# Mutating a minibinder against an archaeal DUF192 domain-containing protein

The target is a DUF192 domain-containing protein from Archaea.

Target sequence: MLIAALALVGAIPLSERLGGDDGGSGAHEARVTFDLPSGDLRIYCDIADDDFERTKGLMGRSELGDDEGMLFVYGEPRPVTMWMKDTSIPLDIVFISEDMKVIRVYEAPPGTGKPDNELELYPSGQPCLYVVEMNMGLADEHGIGPGTHVEIRT

Starting minibinder: RIITVPELALYLIQKAIKKLENGEEISDEEFEKLRKATKKFVKKIEKNADDENDEEFKRQIEEFKELLEKFIKLLAQ

Folding the sequences together gives this model.
């Protein structure tokens, strides 16, 4: 994983359209950048922008790269509640306001193996426009919390 | 992942039933959350009354009806 990231610094003289201008993994449709004093963190996300995709989320995936995530998109700001039903990857759940600032972050352990009524609910607490799900612990590691500025490039 | 309107209604009524079975009371706040979620679920049922292709939605409706009957019986004790 670290070797592949370093290869993008110009160690490959001939390259295809794979990650050349993104520096990320796969064919992800969005780049989420957290603006931090310690340096930007960029998460390359699949987009969930309809009811089906937002309901599916990351269900069925057994792993997620540390530069990968899922961006949930809403057409207008609204209160949102997330949960970890059928989700085996431990996640940070990051709620983002229409002002492009982090509202709050939850660390969400896997939800597999629990009855639905025992699962924790993760409410945004106020209207949000986006949710980012990424590997648990990244937000704490990088100092992402309420007020962190976010850029989203789709 | 997002919790859907039917899922939240089912979640809240199951939680309320479990509290009543354990001899606990349901707070006014908990009743209000359940009432609001139930109202949203009913509205969704009305909008999709003729959607015969959504078997999961049909299952959720039947499950909620059964849980609602149980909830009412527990309140009557």
């Amino acid at each position: 994983m670290l070797i592949a990231a370093l290869a993008l610094v110009g160690a490959i003289p001939l390259s295809e359209r794979l990650g050349g201008d993104d520096g990320g993994s796969g064919a992800h449709e969005a780049r989420v950048t957290f603006d931090l004093p310690s340096g930007d963190l960029r998460i390359y996300c699949d987009i969930a922008d309809d009811d089906f995709e937002r309901t599916k989320g990351l269900m069925g995936r057994s792993e997620l790269g540390d530069d990968e995530g899922m961006l949930f998109v809403y057409g207008e700001p609204r209160p949102v509640t997330m949960w970890m039903k059928d989700t085996s990857i431990p996640l940070d759940i990051v709620f983002i306001s229409e002002d492009m600032k982090v509202i709050r972050v939850y660390e969400a352990p896997p939800g597999t193996g629990k009855p639905d009524n025992e699962l924790e609910l993760y409410p945004s607490g106020q209207p949000c426009l986006y949710v980012v799900e990424m590997n648990m612990g990244l937000a704490d590691e990088h100092g992402i919390g309420p007020g962190t500025h976010v850029e989203i490039r789709t | 992942r997002i919790i859907t309107v039917p899922e939240l209604a089912l979640y809240l009524i199951q939680k309320a039933i479990k509290k009543l079975e354990n001899g606990e009371e349901i707070s006014d706040e908990e009743f209000e959350k359940l009432r609001k979620a139930t109202k949203k679920f009913v509205k969704k049922i009305e909008k999709n009354a003729d959607d015969e292709n959504d078997e999961e939605f049909k299952r959720q409706i039947e499950e909620f009806k059964e849980l609602l009957e149980k909830f009412i019986k527990l309140l009557a004790q």

All structures here are predicted, and every binding outcome is computed from them rather than measured.

## Candidate 1: I3R

Binder I3, in the N-terminal loop, rests against target T81 and W83 and shares a backbone hydrogen bond with T81. The I3R variant's predicted affinity sinks far below that of the starting design, which remains the baseline. No reliable bound arrangement emerges, suggesting that a long, charged side chain cannot replace hydrophobic packing here.

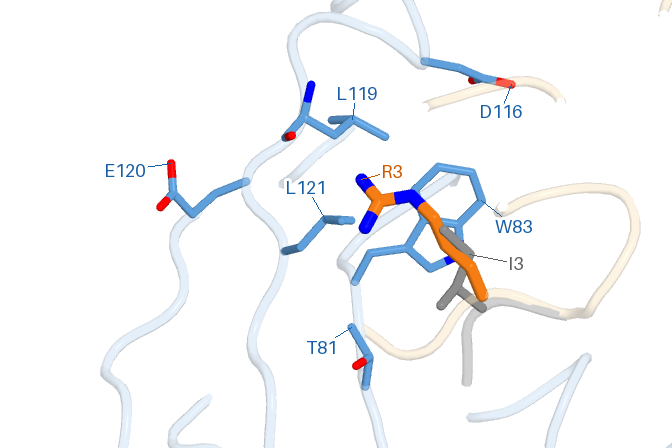
I3R laid onto the earlier pose, with the old side chain gray, the new one orange and target residues, including T81 and W83, blue. Here and below, any dashes link polar atoms that lie close in one sampled model; some don't hold up in repeat predictions, and the text doesn't count them.

## Candidate 2: Y11L

Binder Y11, in helix 1, touches target W83, D116, N117 and L121 and hydrogen-bonds to the L119 backbone. The binder bearing Y11L is predicted to stick much worse than the baseline. Leucine reaches only N117 and L121, the binder shifts, and its Q14 and K18 lose their contacts. The large ring and its hydroxyl probably help seat the helix.

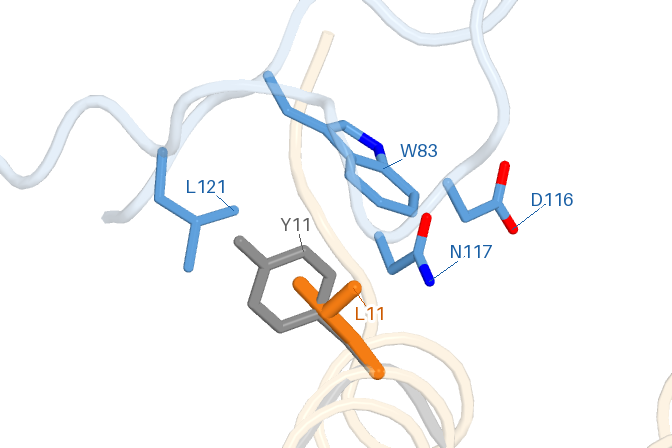
Y11L near target W83, D116, N117 and L121, with the old binder laid onto the new pose.

## Candidate 3: I2M

Binder loop residue I2 lies against target R54, Y74 and V80, with a backbone hydrogen bond to R54. The I2M variant's modelled grip is about as tight as before, so I2 stays. Methionine keeps everything except the V80 contact, apparently a tolerable exchange of one hydrophobic side chain for another.

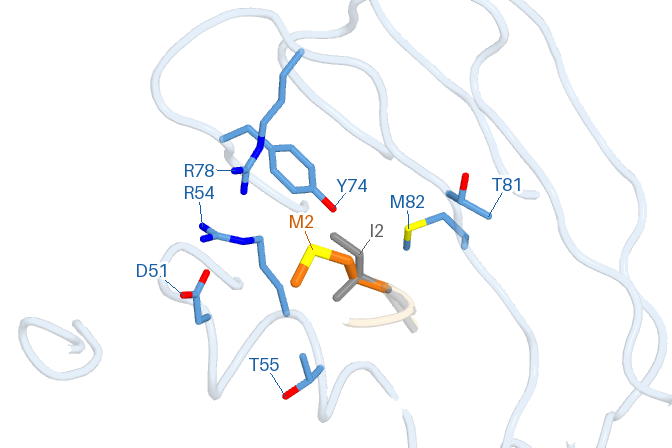
I2M near target R54, Y74 and R78, with the old binder laid onto the new pose.

## Candidate 4: I2E

This mutation puts an acid where binder I2 meets target R54, Y74 and V80. Following I2E, predicted binding is enhanced, and this candidate becomes the baseline.

Glutamate preserves the old contacts while adding salt bridges to target R54 and R78, a hydrogen bond to Y74 and packing against M82. Its carboxylate likely satisfies charged and polar groups that isoleucine and methionine cannot.

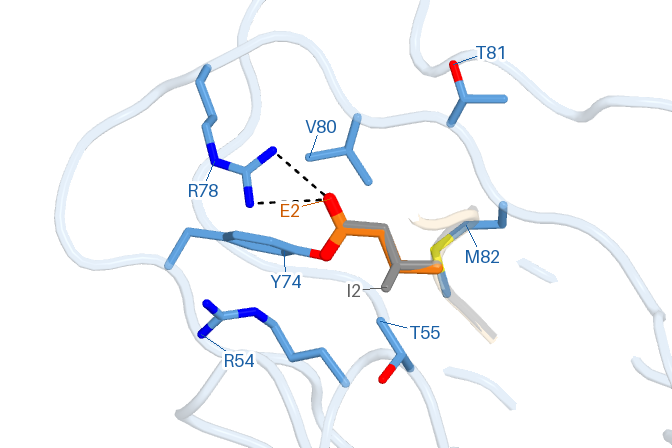
I2E among target R54, Y74, R78, V80 and M82.

## Candidate 5: K15R

Binder K15, in helix 1, hydrogen-bonds to the backbone of target N117. In silico, the K15R variant's affinity improves, and the baseline now carries both I2E and K15R. Arginine keeps the hydrogen bond and also lies against N117, so its broad guanidinium group may fit this target loop more closely.

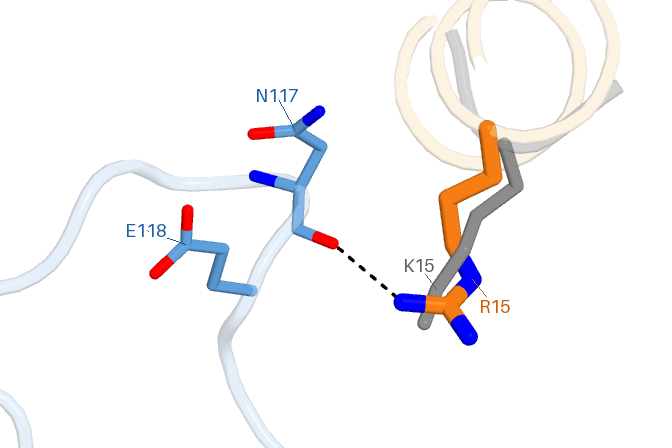
K15R beside target N117 and E118.

## Candidate 6: Q14A

Binder Q14, also in helix 1, leans on target N117. Q14A appears neutral for predicted binding and is not carried forward. Alanine still touches N117, which suggests that the glutamine amide adds little.

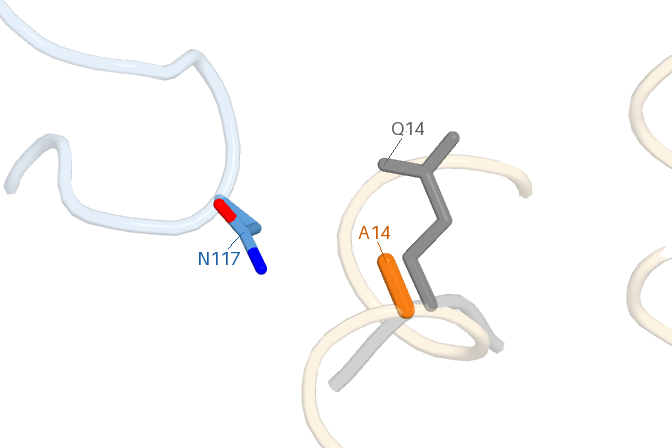
Q14A beside target N117.

## Candidate 7: R59S

Binder R59 sits in helix 3, without lasting target contact. The R59S variant's predicted affinity stays roughly level with the baseline, which is retained. Serine finds no steady partner either, and the contacts do not explain an accompanying shift in pose.

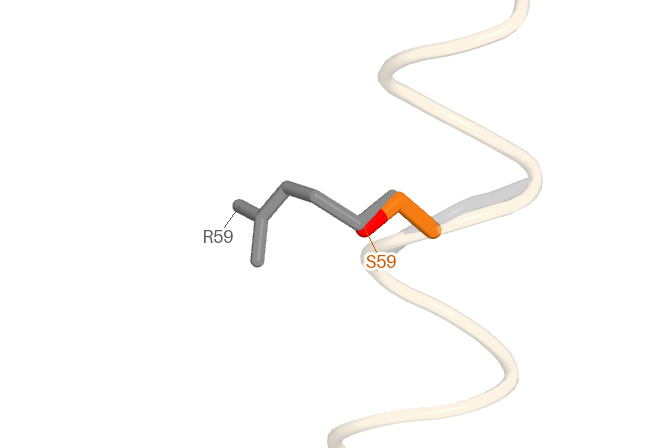
R59S, with the old binder laid onto the new pose and no target residue close enough to draw.

## Candidate 8: I3K

Binder I3 joins the loop to target T81 through its backbone and packs against T81 and W83. The binder bearing I3K is expected to stick far worse than the baseline. Like the arginine variant, it cannot be placed on the target with confidence. Both results point to a site that prefers a hydrophobic side chain to a long, positive one.

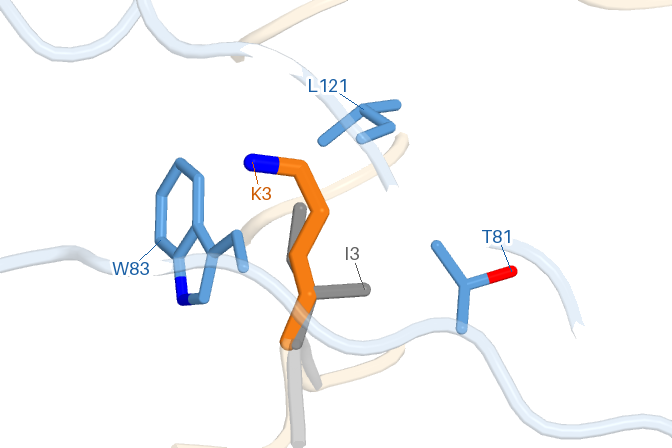
I3K laid onto the earlier pose, near target T81, W83 and L121.

## Candidate 9: I72K

Binder I72, in helix 3, has no consistent partner on the target. The I72K variant's computed grip is essentially no tighter or looser than before, and the baseline stands. Lysine also stays clear of the interface, which probably explains why its charge is tolerated.

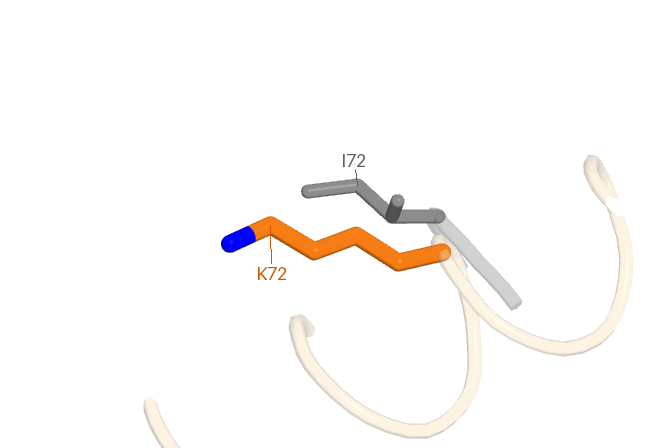
I72K, with no target residue near enough to show.

## Candidate 10: E7Q

Binder E7, in helix 1, rests on target W83. Following E7Q, predicted binding is practically unaltered, so E7 is kept. Glutamine maintains the W83 contact, which seems not to need a charge. Meanwhile, binder R1 trades packing near the like-charged target K85 for a hydrogen bond to that residue's backbone and a salt bridge with target D86, without evident net benefit.

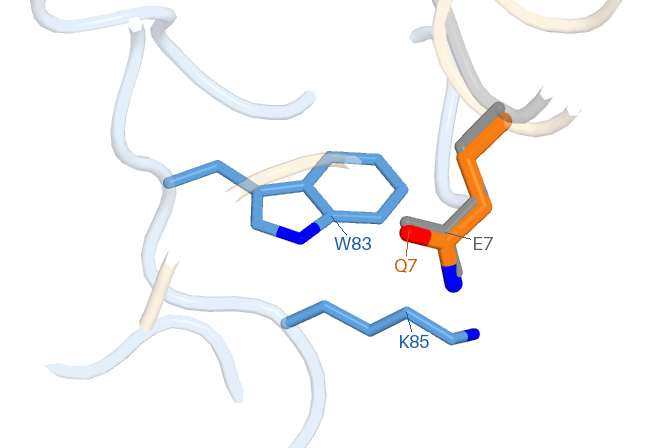
E7Q beside target W83 and K85.

## Candidate 11: Q60H

Binder Q60 belongs to helix 3 and does not steadily engage the target. In silico, the Q60H variant's affinity is on par with the baseline, which stays in place. Histidine makes no lasting contact either, so the interface presumably feels little of the change.

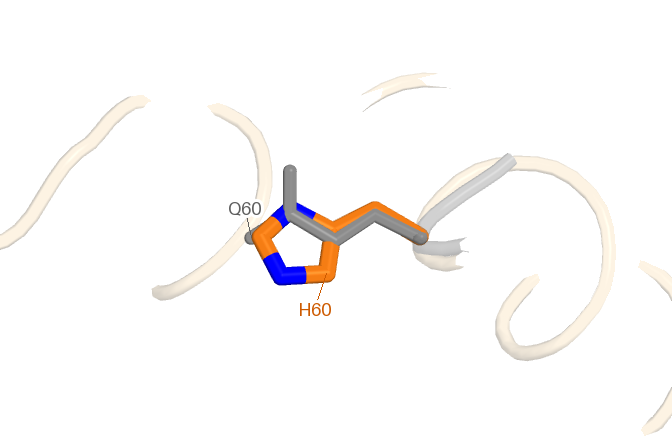
Q60H, with no target residue within drawing range.

## Candidate 12: R15E

Binder R15 lies against target N117 and hydrogen-bonds to its backbone. In the predictions, R15E appears to compromise binding, and arginine stays. Glutamate has no stable contact, and the salt bridge from binder K18 to target E118 disappears. Unlike lysine or arginine, glutamate cannot donate a hydrogen bond to a backbone carbonyl, and nearby target acids may repel it.

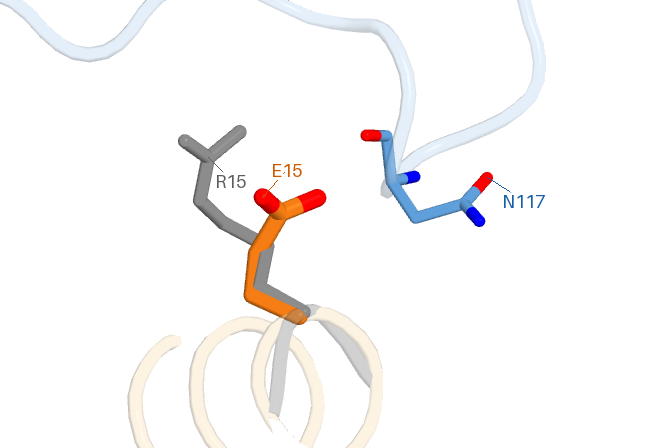
R15E near target N117, with the old binder laid onto the new pose.

## Candidate 13: K18L

Binder K18, in helix 1, forms a salt bridge with target E118. The K18L variant's expected affinity remains about level with the baseline, so the mutation is not adopted. Leucine loses the bridge and only grazes target N117. The ion pair seems dispensable, and its loss alone is unlikely to explain the Y11L or R15E outcomes.

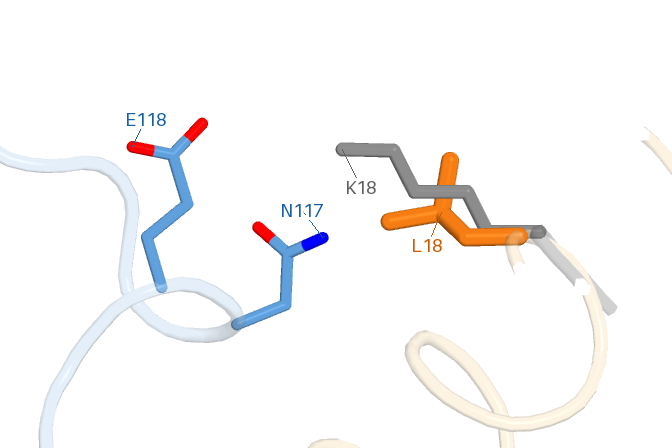
K18L near target N117 and E118.

## Candidate 14: Y11Q

In the current baseline, binder Y11 contacts target D116, N117 and L121 and hydrogen-bonds to the L119 backbone. The binder bearing Y11Q is predicted to stick worse, so tyrosine remains.

Glutamine touches target W83 and D116 but lacks that hydrogen bond. Binder R15 switches its hydrogen bonding from the target's N117 backbone to those of D116 and L119 and reaches L121, while binder K18 loses its salt bridge. This rearrangement apparently cannot make up for the missing tyrosine.

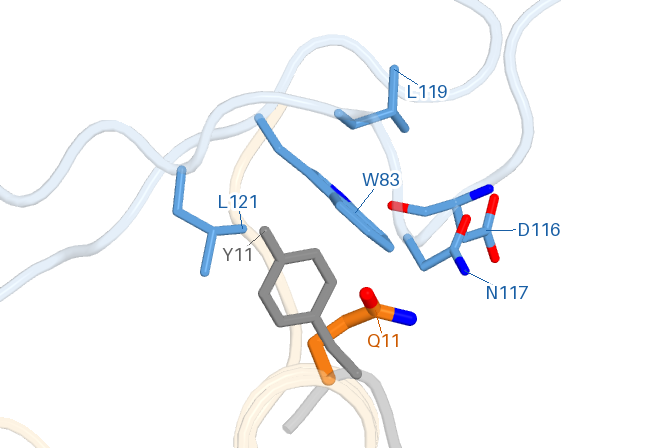
Y11Q among target W83, D116, N117, L119 and L121.

## Candidate 15: E2Y

Binder E2 pairs with target R54 and R78, hydrogen-bonds to Y74 and touches V80 and M82. The E2Y variant's modelled grip is far looser than the baseline's. The pose shifts, and although tyrosine keeps the backbone bond to R54 and packs against R54, Y74 and V80, the other interactions vanish. Lost charge and added bulk probably both contribute.

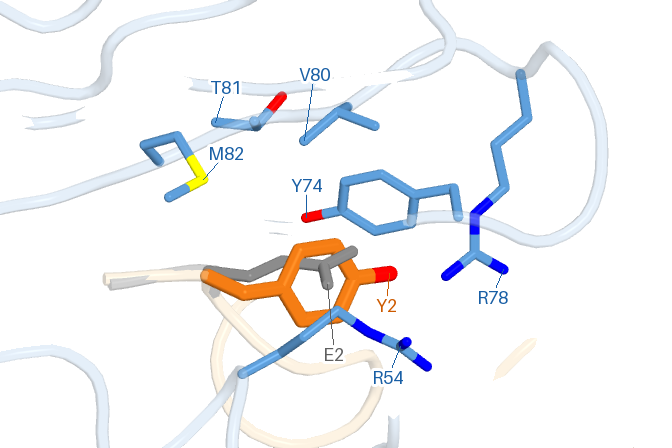
E2Y among target R54, Y74, R78, V80 and M82.

## Candidate 16: E2T

Threonine now replaces binder E2, the partner of target R54, Y74, R78, V80 and M82. Following E2T, computed binding is reduced, and the baseline keeps glutamate. Threonine retains the packing and backbone bond with R54 and a hydrogen bond to Y74, while binder R1 gains a hydrogen bond to the target K85 backbone. Hydrogen bonding thus seems unable to replace glutamate's salt bridges and longer reach.

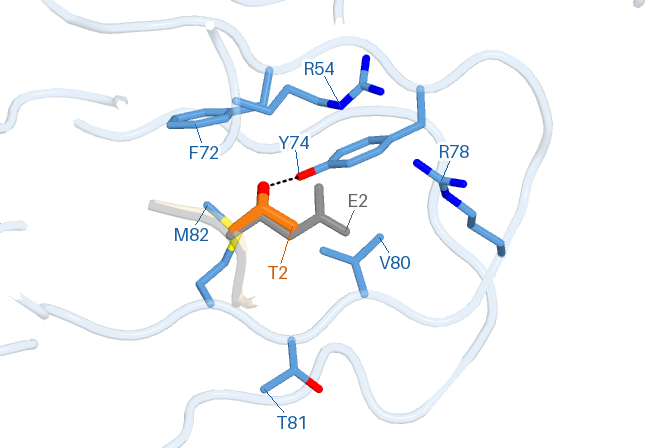
E2T near target R54, Y74, R78, V80 and M82.

## Candidate 17: L8P

Binder L8, in helix 1, only brushes target L121. L8P appears to compromise predicted binding severely, and the baseline is unchanged. No dependable complex is obtained. Proline lacks a backbone amide hydrogen, so it probably distorts the helix that presents binder Y11 and R15.

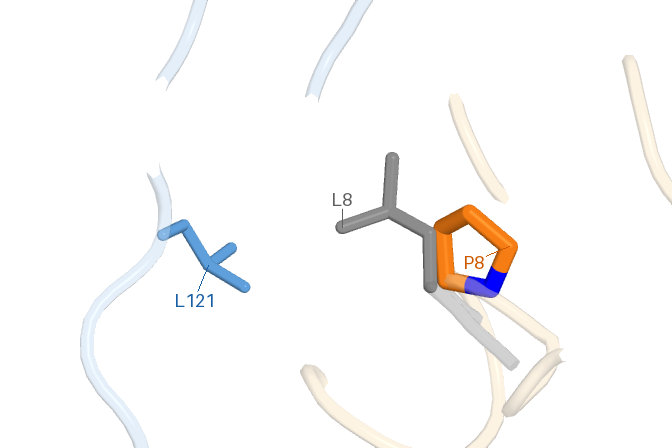
L8P laid onto the earlier pose, near target L121.

## The resulting design

The best design overall carries I2E and K15R. Its interface is modelled with confidence, and it is predicted to bind better than the starting design.

Final sequence: REITVPELALYLIQRAIKKLENGEEISDEEFEKLRKATKKFVKKIEKNADDENDEEFKRQIEEFKELLEKFIKLLAQ

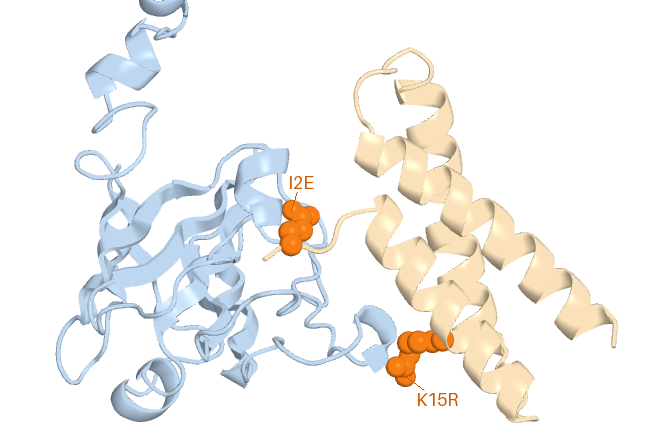
The final complex, with the target pale blue, the binder pale orange and the I2E and K15R side chains as orange spheres.

## What this target wants from a binder

The predictions favor a binder that engages through its N-terminal loop and helix 1. Binder positions 1 to 3 form backbone hydrogen bonds with target W83, R54 and T81, respectively, although R1 itself is untested. Position 2 does best with glutamate, facing target R54, R78 and Y74, and position 3 with hydrophobic isoleucine. On the helix, the favored residues are tyrosine at 11, offering a ring and a hydroxyl, and arginine at 15, offering hydrogen-bond donors and packing at target N117.

Binder positions 7, 14, 18, 59, 60 and 72 tolerate the mutations tried, without clear gain. The predictions argue against long, positive side chains at 3, tyrosine or threonine in place of glutamate at 2, leucine or glutamine at 11, an acid at 15, and proline at 8 within the contacting helix.